# Mutating a minibinder against a DUF2171 domain-containing protein

The target is a DUF2171 domain-containing protein from Alphaproteobacteria, and the sequence used here may be a single domain of it. The binder is a helical minibinder of 86 residues.

Target sequence: MDTITHAQVGGPPHDWRGLIVIDLATGSPVGEVIEVNTAEGWLQRYVTDESGSVVSDGDGAKRERVEGDFEIRRP

Starting binder sequence: MSKKRKIKLLKKAIKLTKKVMKSDDAEEIIDKYGRIAVIIANVLPAEKARRFRRKLFGHNPLSQILSDEEILDELKELLEEVKNEN

Modelled complex:
Amino acid sequence: MDTITHAQVGGPPHDWRGLIVIDLATGSPVGEVIEVNTAEGWLQRYVTDESGSVVSDGDGAKRERVEGDFEIRRP
Amino acid sequence: MSKKRKIKLLKKAIKLTKKVMKSDDAEEIIDKYGRIAVIIANVLPAEKARRFRRKLFGHNPLSQILSDEEILDELKELLEEVKNEN
Repeated sequence: MDTITHAQVGGPPHDWRGLIVIDLATGSPVGEVIEVNTAEGWLQRYVTDESGSVVSDGDGAKRERVEGDFEIRRP
Repeated sequence: MSKKRKIKLLKKAIKLTKKVMKSDDAEEIIDKYGRIAVIIANVLPAEKARRFRRKLFGHNPLSQILSDEEILDELKELLEEVKNEN
């Protein structure tokens, strides 16, 4: 199994679909992730409100950067 | 939101999906998926919007298993449902 340290929607890697991002501090999956770099310790995700709806930023989805210890896993 | 407005927005979501299908640029794909998610949030009540977004993209866009063609089909089905609202 290849260890993945960087992944994003649309690639790389070419087979980016189906990847799971785990927050190592909680042991839980992280939702709404569009890009993650485990070597540098960050991810980007869509922002959701308390109802779980994606928050807009102009015409598109608002993004946030989250610092932390993450791991990318294949399903 | 009016039925006419919902239809206009869903047609836009369909066009965005078609552009994603032709793209190999990650930032373009990320941007357009985000725009599709915003449209869904505007067209559907919050609970239905969340369920529909999860059907399309899963818990997060990286874990998406539906192909872009399958996403397109789901959006077309939603458009027909909206057209048939009383």

The site combines strand residues of the target, including Q8, I34, E35, Y46 and R63, with loop residues such as V9, W16 to L19, E32 and V54 to A61. The binder meets it mainly with helix 2 and the loop after helix 3.

All structures and binding outcomes here are computed predictions, untested by experiment. Each variant is made from, and compared with, the parent sequence, meaning the best design up to that point. Mutations are always in the binder.

## Variant 1: V38A

Binder V38, in helix 2, rests against target S56 and A61. The V38A variant's predicted grip on the target is looser than before, so valine stays. Alanine only grazes target S56, D59 and G60, and is probably too short to fill the space against this loop.

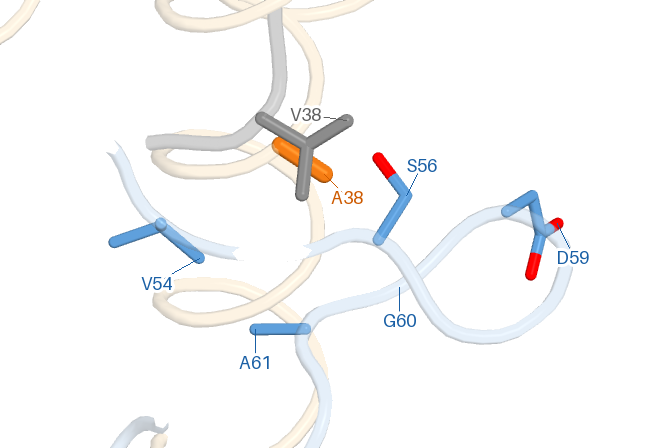
V38A beside target V54, S56, D59, G60 and A61, with the old side chain gray, the new one orange and target residues blue. Here and below, any dashes link polar atoms that lie close in one sampled model; the text follows the consensus of the predictions, so the two can differ.

## Variant 2: I30K

Binder I30, in helix 2, lies against target V9 and I34 and makes a backbone hydrogen bond to Y46. Once I30K is made, the modelled interaction is strengthened, and the mutation is carried forward.

Lysine keeps those contacts and adds a hydrogen bond to target Q8 and a salt bridge with E35. Its hydrocarbon stem seems to replace isoleucine while its charged tip finds polar partners, apparently outweighing repulsion from the nearby target R63.

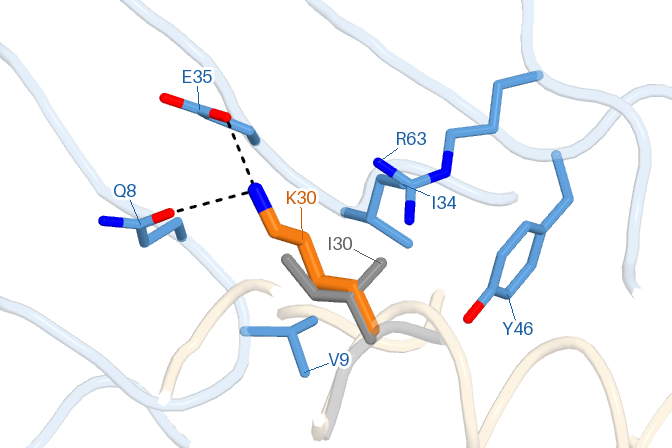
I30K with target Q8, V9, I34, E35, Y46 and R63.

## Variant 3: H59F

Binder H59, in the loop, forms a backbone-to-backbone hydrogen bond with target E32. The model says H59F weakens the interface, and histidine is retained.

The binder settles differently, with phenylalanine in a largely nonpolar patch that includes target V9, L19, V33 and I34. The bond to E32 disappears, as do contacts from binder A26, A37 and N60. Burying the ring may cost more elsewhere than it gains locally.

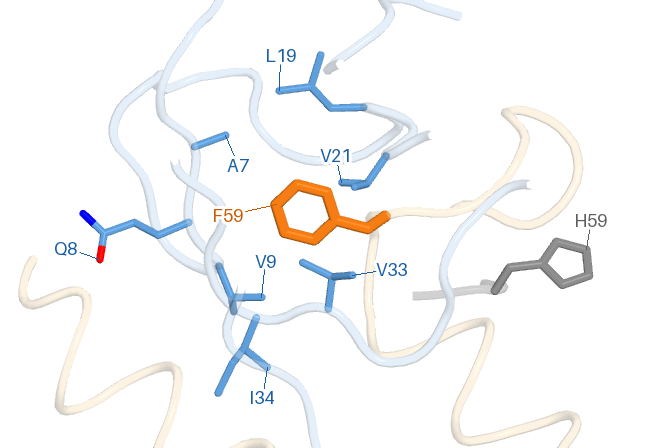
H59F with target A7, Q8, V9, L19, V21, V33 and I34, the old binder overlaid on the new pose.

## Variant 4: I29L/R53Y

Binder I29, in helix 2, touches target G10. Binder R53, in helix 3, forms a salt bridge with target E32, hydrogen-bonds to the G52 backbone and touches V54. In the prediction, I29L/R53Y leaves the binder holding the target more tightly, and both mutations join the parent sequence.

Leucine contacts target V9, tyrosine stays against V54, and binder Y33 gains a hydrogen bond to target R17. Better nonpolar packing may explain the result, but neither mutation can be credited alone.

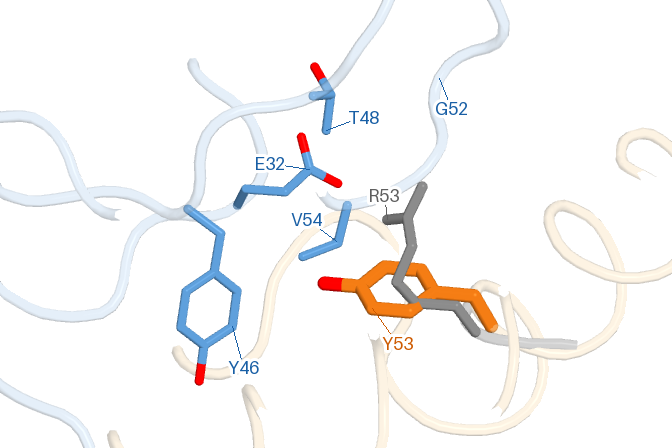
R53Y with target E32, Y46, T48, G52 and V54.

## Variant 5: N60G

Binder N60, in the loop, hydrogen-bonds to the backbone of target V30 and lies along G31, E32 and V33. Consider N60G, which is predicted to improve binding and is therefore kept.

Glycine merely brushes target E32, but binder Q64 now reaches target W16, and binder R35 forms a salt bridge with target D59. Glycine allows backbone angles that other residues resist, so it may let the loop sit more comfortably.

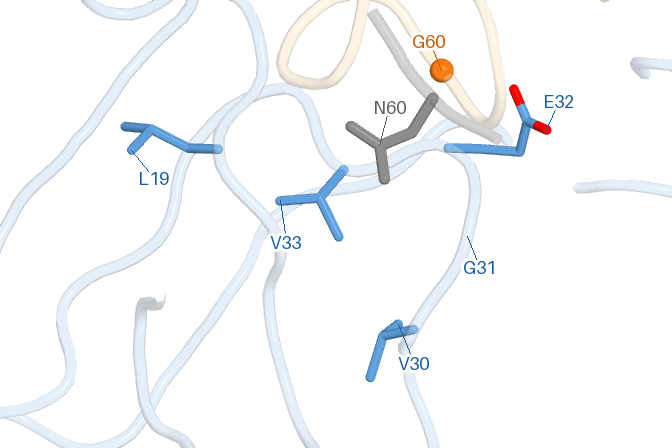
N60G with target L19 and V30 to V33.

## Variant 6: K55R

Binder K55, in helix 3, has no lasting contact with the target. The K55R variant's computed grip is about as tight as before, and the parent sequence stands. Arginine keeps the charge and likewise finds no partner, which probably explains the indifference.

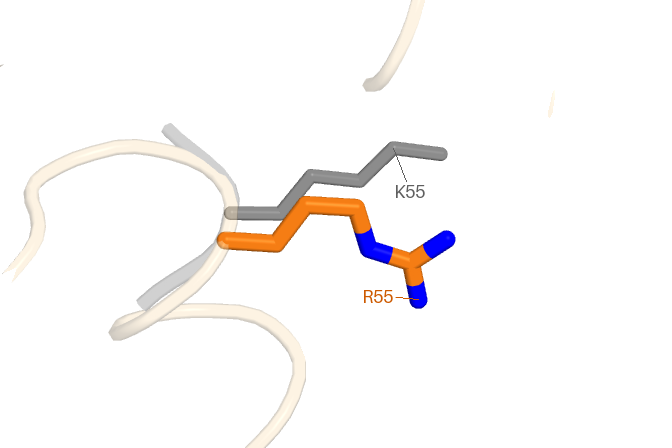
K55R, with no target residue near enough to draw.

## Variant 7: Y53V

In the current parent sequence, binder Y53 touches target E32 and V54 and hydrogen-bonds to E32. Once Y53V is made, the predicted interaction is essentially preserved, and the mutation is not adopted. Valine makes no consistent contact with the target, suggesting that the tyrosine's contacts contribute little.

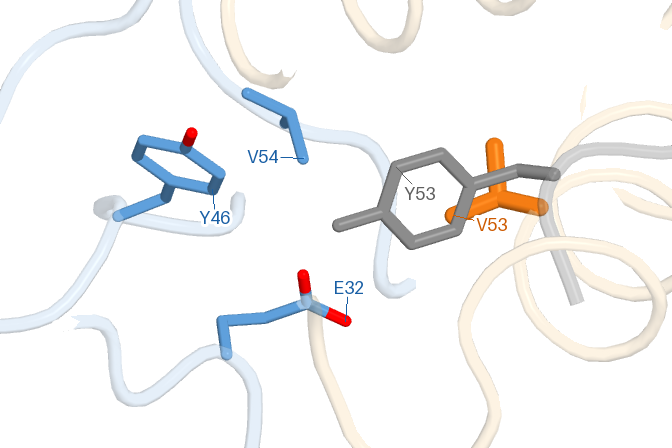
Y53V with target E32, Y46 and V54.

## Variant 8: Q64E

Binder Q64, in the loop, lies against target W16 and R17 and shares a backbone hydrogen bond with G18. According to the model, Q64E weakens the interface, so glutamine remains.

Glutamate forms a salt bridge with target R17 but gives up W16 and G18, and binder K30, Y53 and L62 also lose contacts. The new charge pair seems a poor exchange for the neutral residue's closer fit.

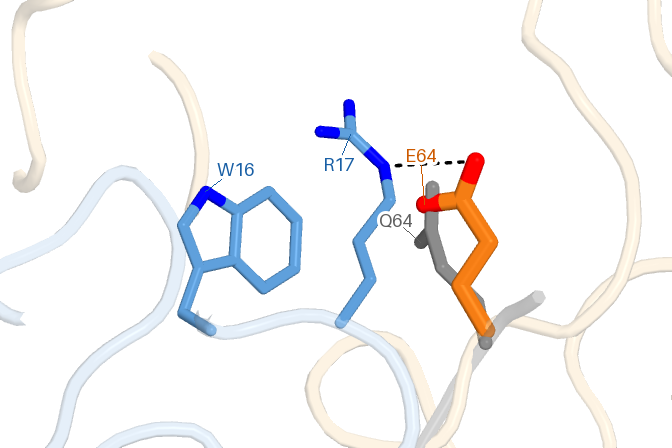
Q64E with target W16 and R17.

## Variant 9: L29R/V38A

In helix 2, binder L29 touches target V9, while V38 meets target S56, G60 and A61. L29R/V38A is expected to leave the binder attached far less tightly, and the pair is discarded.

Arginine reaches target V9 and W16, alanine hardly meets the target, and binder Y33 loses its hydrogen bond to target R17. V38A was already unfavorable alone. A charge against nonpolar groups may add to the cost, though L29R is not tested separately.

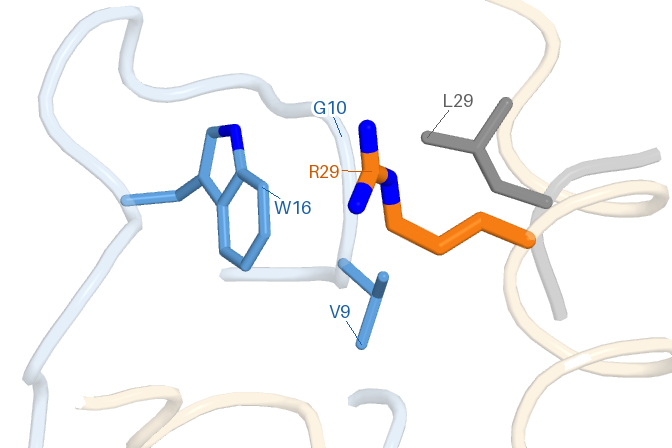
L29R with target V9, G10 and W16.

## Variant 10: L66F

Binder L66, in the loop, only skims target R17. Consider L66F, which is predicted to leave binding much as it is and so is not kept. Phenylalanine makes the same glancing contact, suggesting that this position is too peripheral for extra bulk to help.

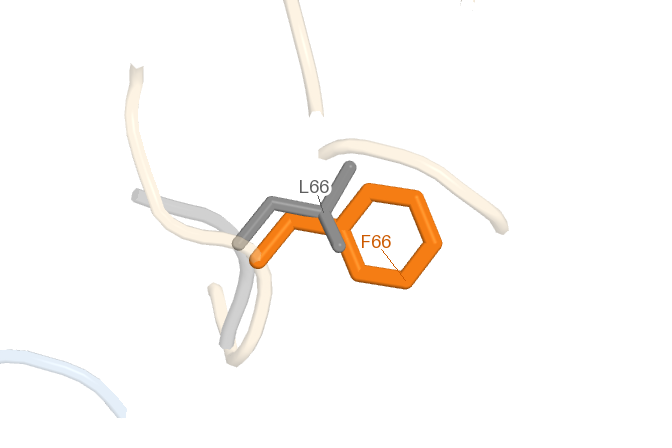
L66F, with no target residue within drawing range.

## Variant 11: A26R/Y33I

In helix 2, binder A26 touches target Q8, while Y33 rests on target V9 and hydrogen-bonds to R17. The A26R/Y33I variant's modelled grip is neither clearly tighter nor looser, and the parent sequence is unchanged.

Arginine extends along target Q8, G10 and G11, hydrogen-bonding to the G11 backbone. Isoleucine trades the tyrosine's partners for target Y46. Both mutations may be harmless, or a gain may mask a loss.

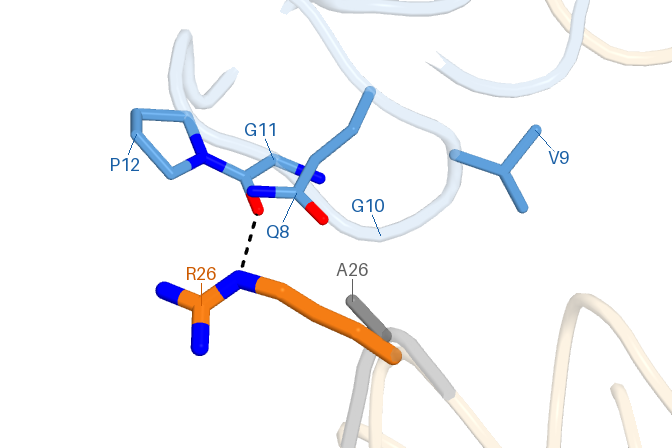
A26R with target Q8 to P12.

## Variant 12: R50K

Binder R50, in helix 3, is in marginal contact with target S51. Once R50K is made, the computed interaction stays about the same, and arginine is retained. Lysine is just as marginal, so the swap probably changes little that the target encounters.

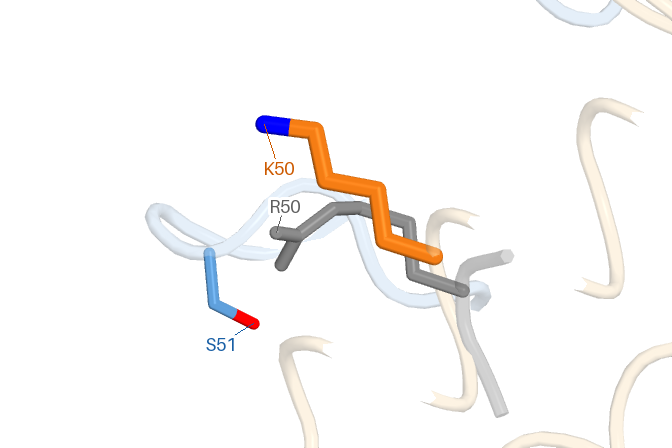
R50K with target S51.

## Variant 13: Y33E

Binder Y33, which contacts target V9 and R17, is now mutated alone. The model says Y33E greatly weakens the interface, and tyrosine stays.

Glutamate scarcely reaches target V9 and Y46 and makes no salt bridge with R17. Binder R35 also loses its salt bridge with target D59. Since isoleucine was tolerated alongside A26R, the position probably needs nonpolar bulk more than tyrosine specifically.

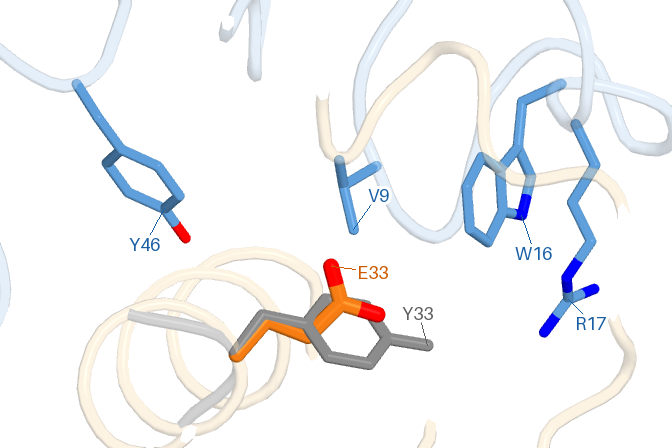
Y33E with target V9, W16, R17 and Y46.

## Variant 14: G34H

Binder G34, in helix 2, makes a backbone hydrogen bond to target Y46. In the prediction, G34H leaves the binder holding on much less tightly, and it is rejected.

Histidine presses against target G60 and A61 and hydrogen-bonds to the A61 backbone. The Y46 bond is lost, and binder R35 separates from target D59. Glycine likely permits a close approach of the helix that a bulky ring obstructs.

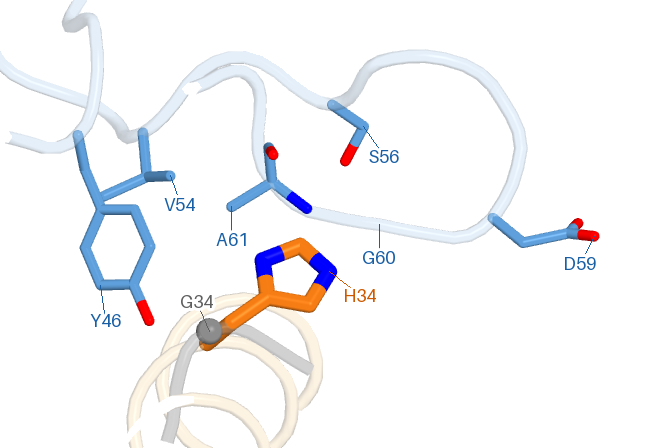
G34H with target Y46, V54, S56, D59, G60 and A61.

## Variant 15: E27K

Binder E27, in helix 2, forms a salt bridge with target R63. Consider E27K, which improves predicted binding and enters the parent sequence.

Lysine has no persistent partner. Binder K30, Y33 and H59 gain contacts with target V9, W16 and P29, respectively, while binder Y53, P61 and L62 lose some. These changes do not clearly explain the gain, though the salt bridge appears dispensable.

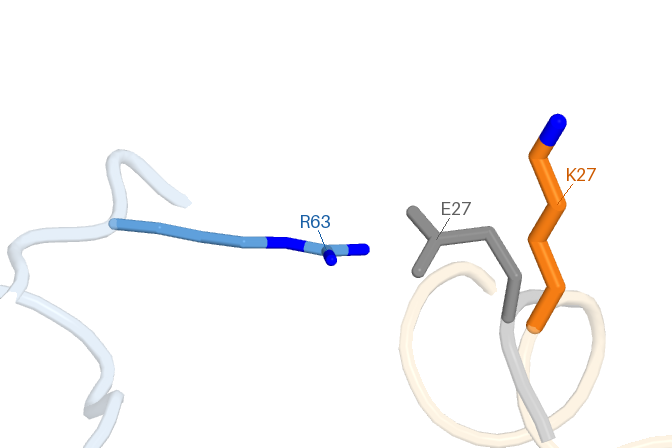
E27K with target R63.

## Variant 16: S63V

Binder S63, in the loop, hydrogen-bonds to the backbone of target L19. The S63V variant's expected grip is looser than before, so serine is kept.

Valine sits loosely by target G18 and L19, and binder Y33, H59 and Q64 lose contacts. Without a hydroxyl it cannot replace the hydrogen bond, which probably helps position the loop.

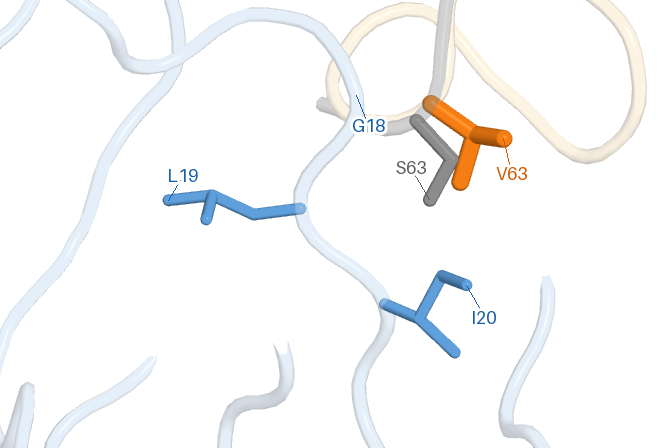
S63V with target G18, L19 and I20.

## Variant 17: V38A

Binder V38 still rests against target S56 and A61 in the updated parent sequence. Once V38A is made, the predicted interaction is undermined, and valine again stays. Alanine contacts only target G60. The same result in a different background supports the idea that this spot needs valine's extra bulk.

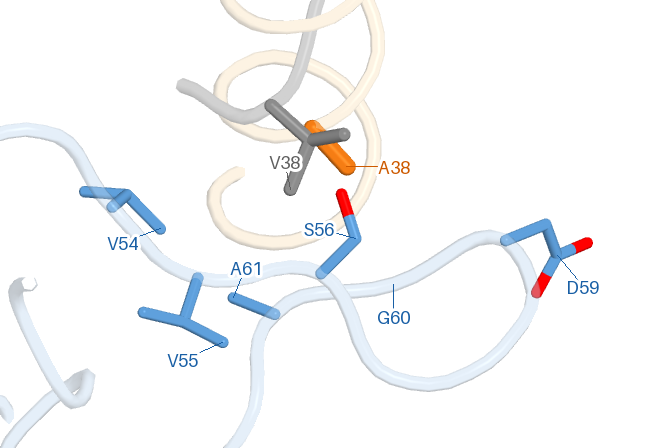
V38A with target V54 to S56 and D59 to A61.

## Variant 18: L62E

Binder L62, in the loop, nestles among target Q8, V9, W16, L19 and V33, and its backbone hydrogen-bonds to those of G18 and L19. The model says L62E severely weakens the interface, and leucine is retained.

Glutamate has no stable contact with the target, and the binder moves to a different position. The likely cause is the cost of burying a charge in a mostly nonpolar pocket.

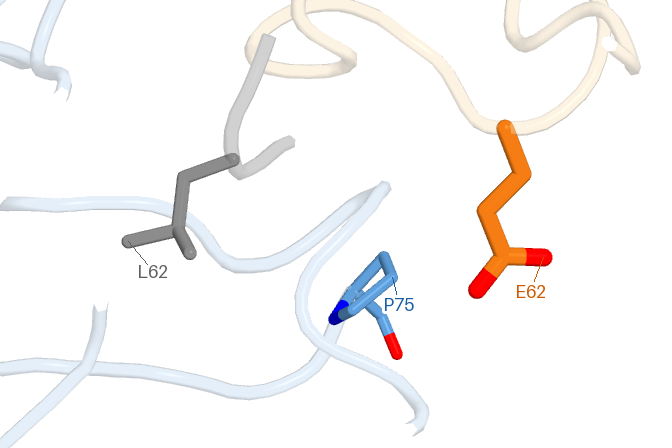
L62E with target P75, the old binder superimposed on the new pose.

## The resulting design

The best design carries E27K/I29L/I30K/R53Y/N60G. Its predicted binding is far better than that of the starting sequence, and its interface is modelled with confidence.

Final binder sequence: MSKKRKIKLLKKAIKLTKKVMKSDDAKELKDKYGRIAVIIANVLPAEKARRFYRKLFGHGPLSQILSDEEILDELKELLEEVKNEN

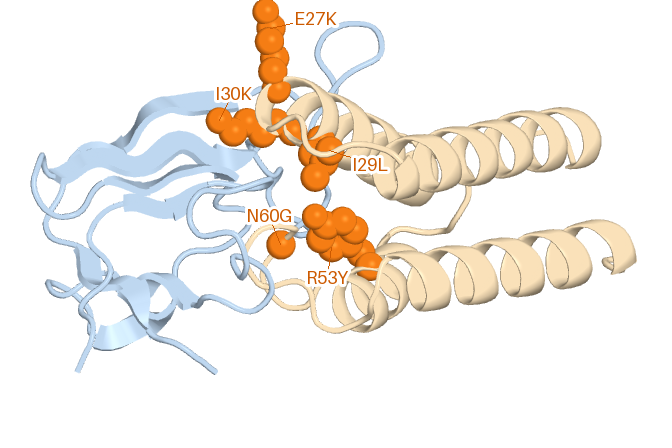
The final complex, with the target pale blue, the binder pale orange and side chains that differ from the start as orange spheres.

## What the target wants from a binder

In the binder's loop, the predictions favor a hydrophobic anchor, L62, in the pocket formed by target V9, W16, L19 and V33. Around it they favor S63 bonding to the target backbone, neutral Q64 and flexible G60, with histidine preferred to phenylalanine at 59.

On helix 2, they favor K30, whose stem covers nonpolar target residues while its tip reaches target Q8 and E35. They also favor nonpolar bulk at 33, glycine at 34, valine over alanine at 38, and lysine over glutamate at 27. Leucine at 29 is supported only as part of a pair. Positions 50, 53, 55 and 66 tolerate the late substitutions tried there.

The predictions argue against glutamate at 33, 62 or 64, a bulky ring at 34 and loss of the hydroxyl at 63. On this surface, a new salt bridge or buried ring does not appear to pay when it displaces the backbone hydrogen bonds and packing around it.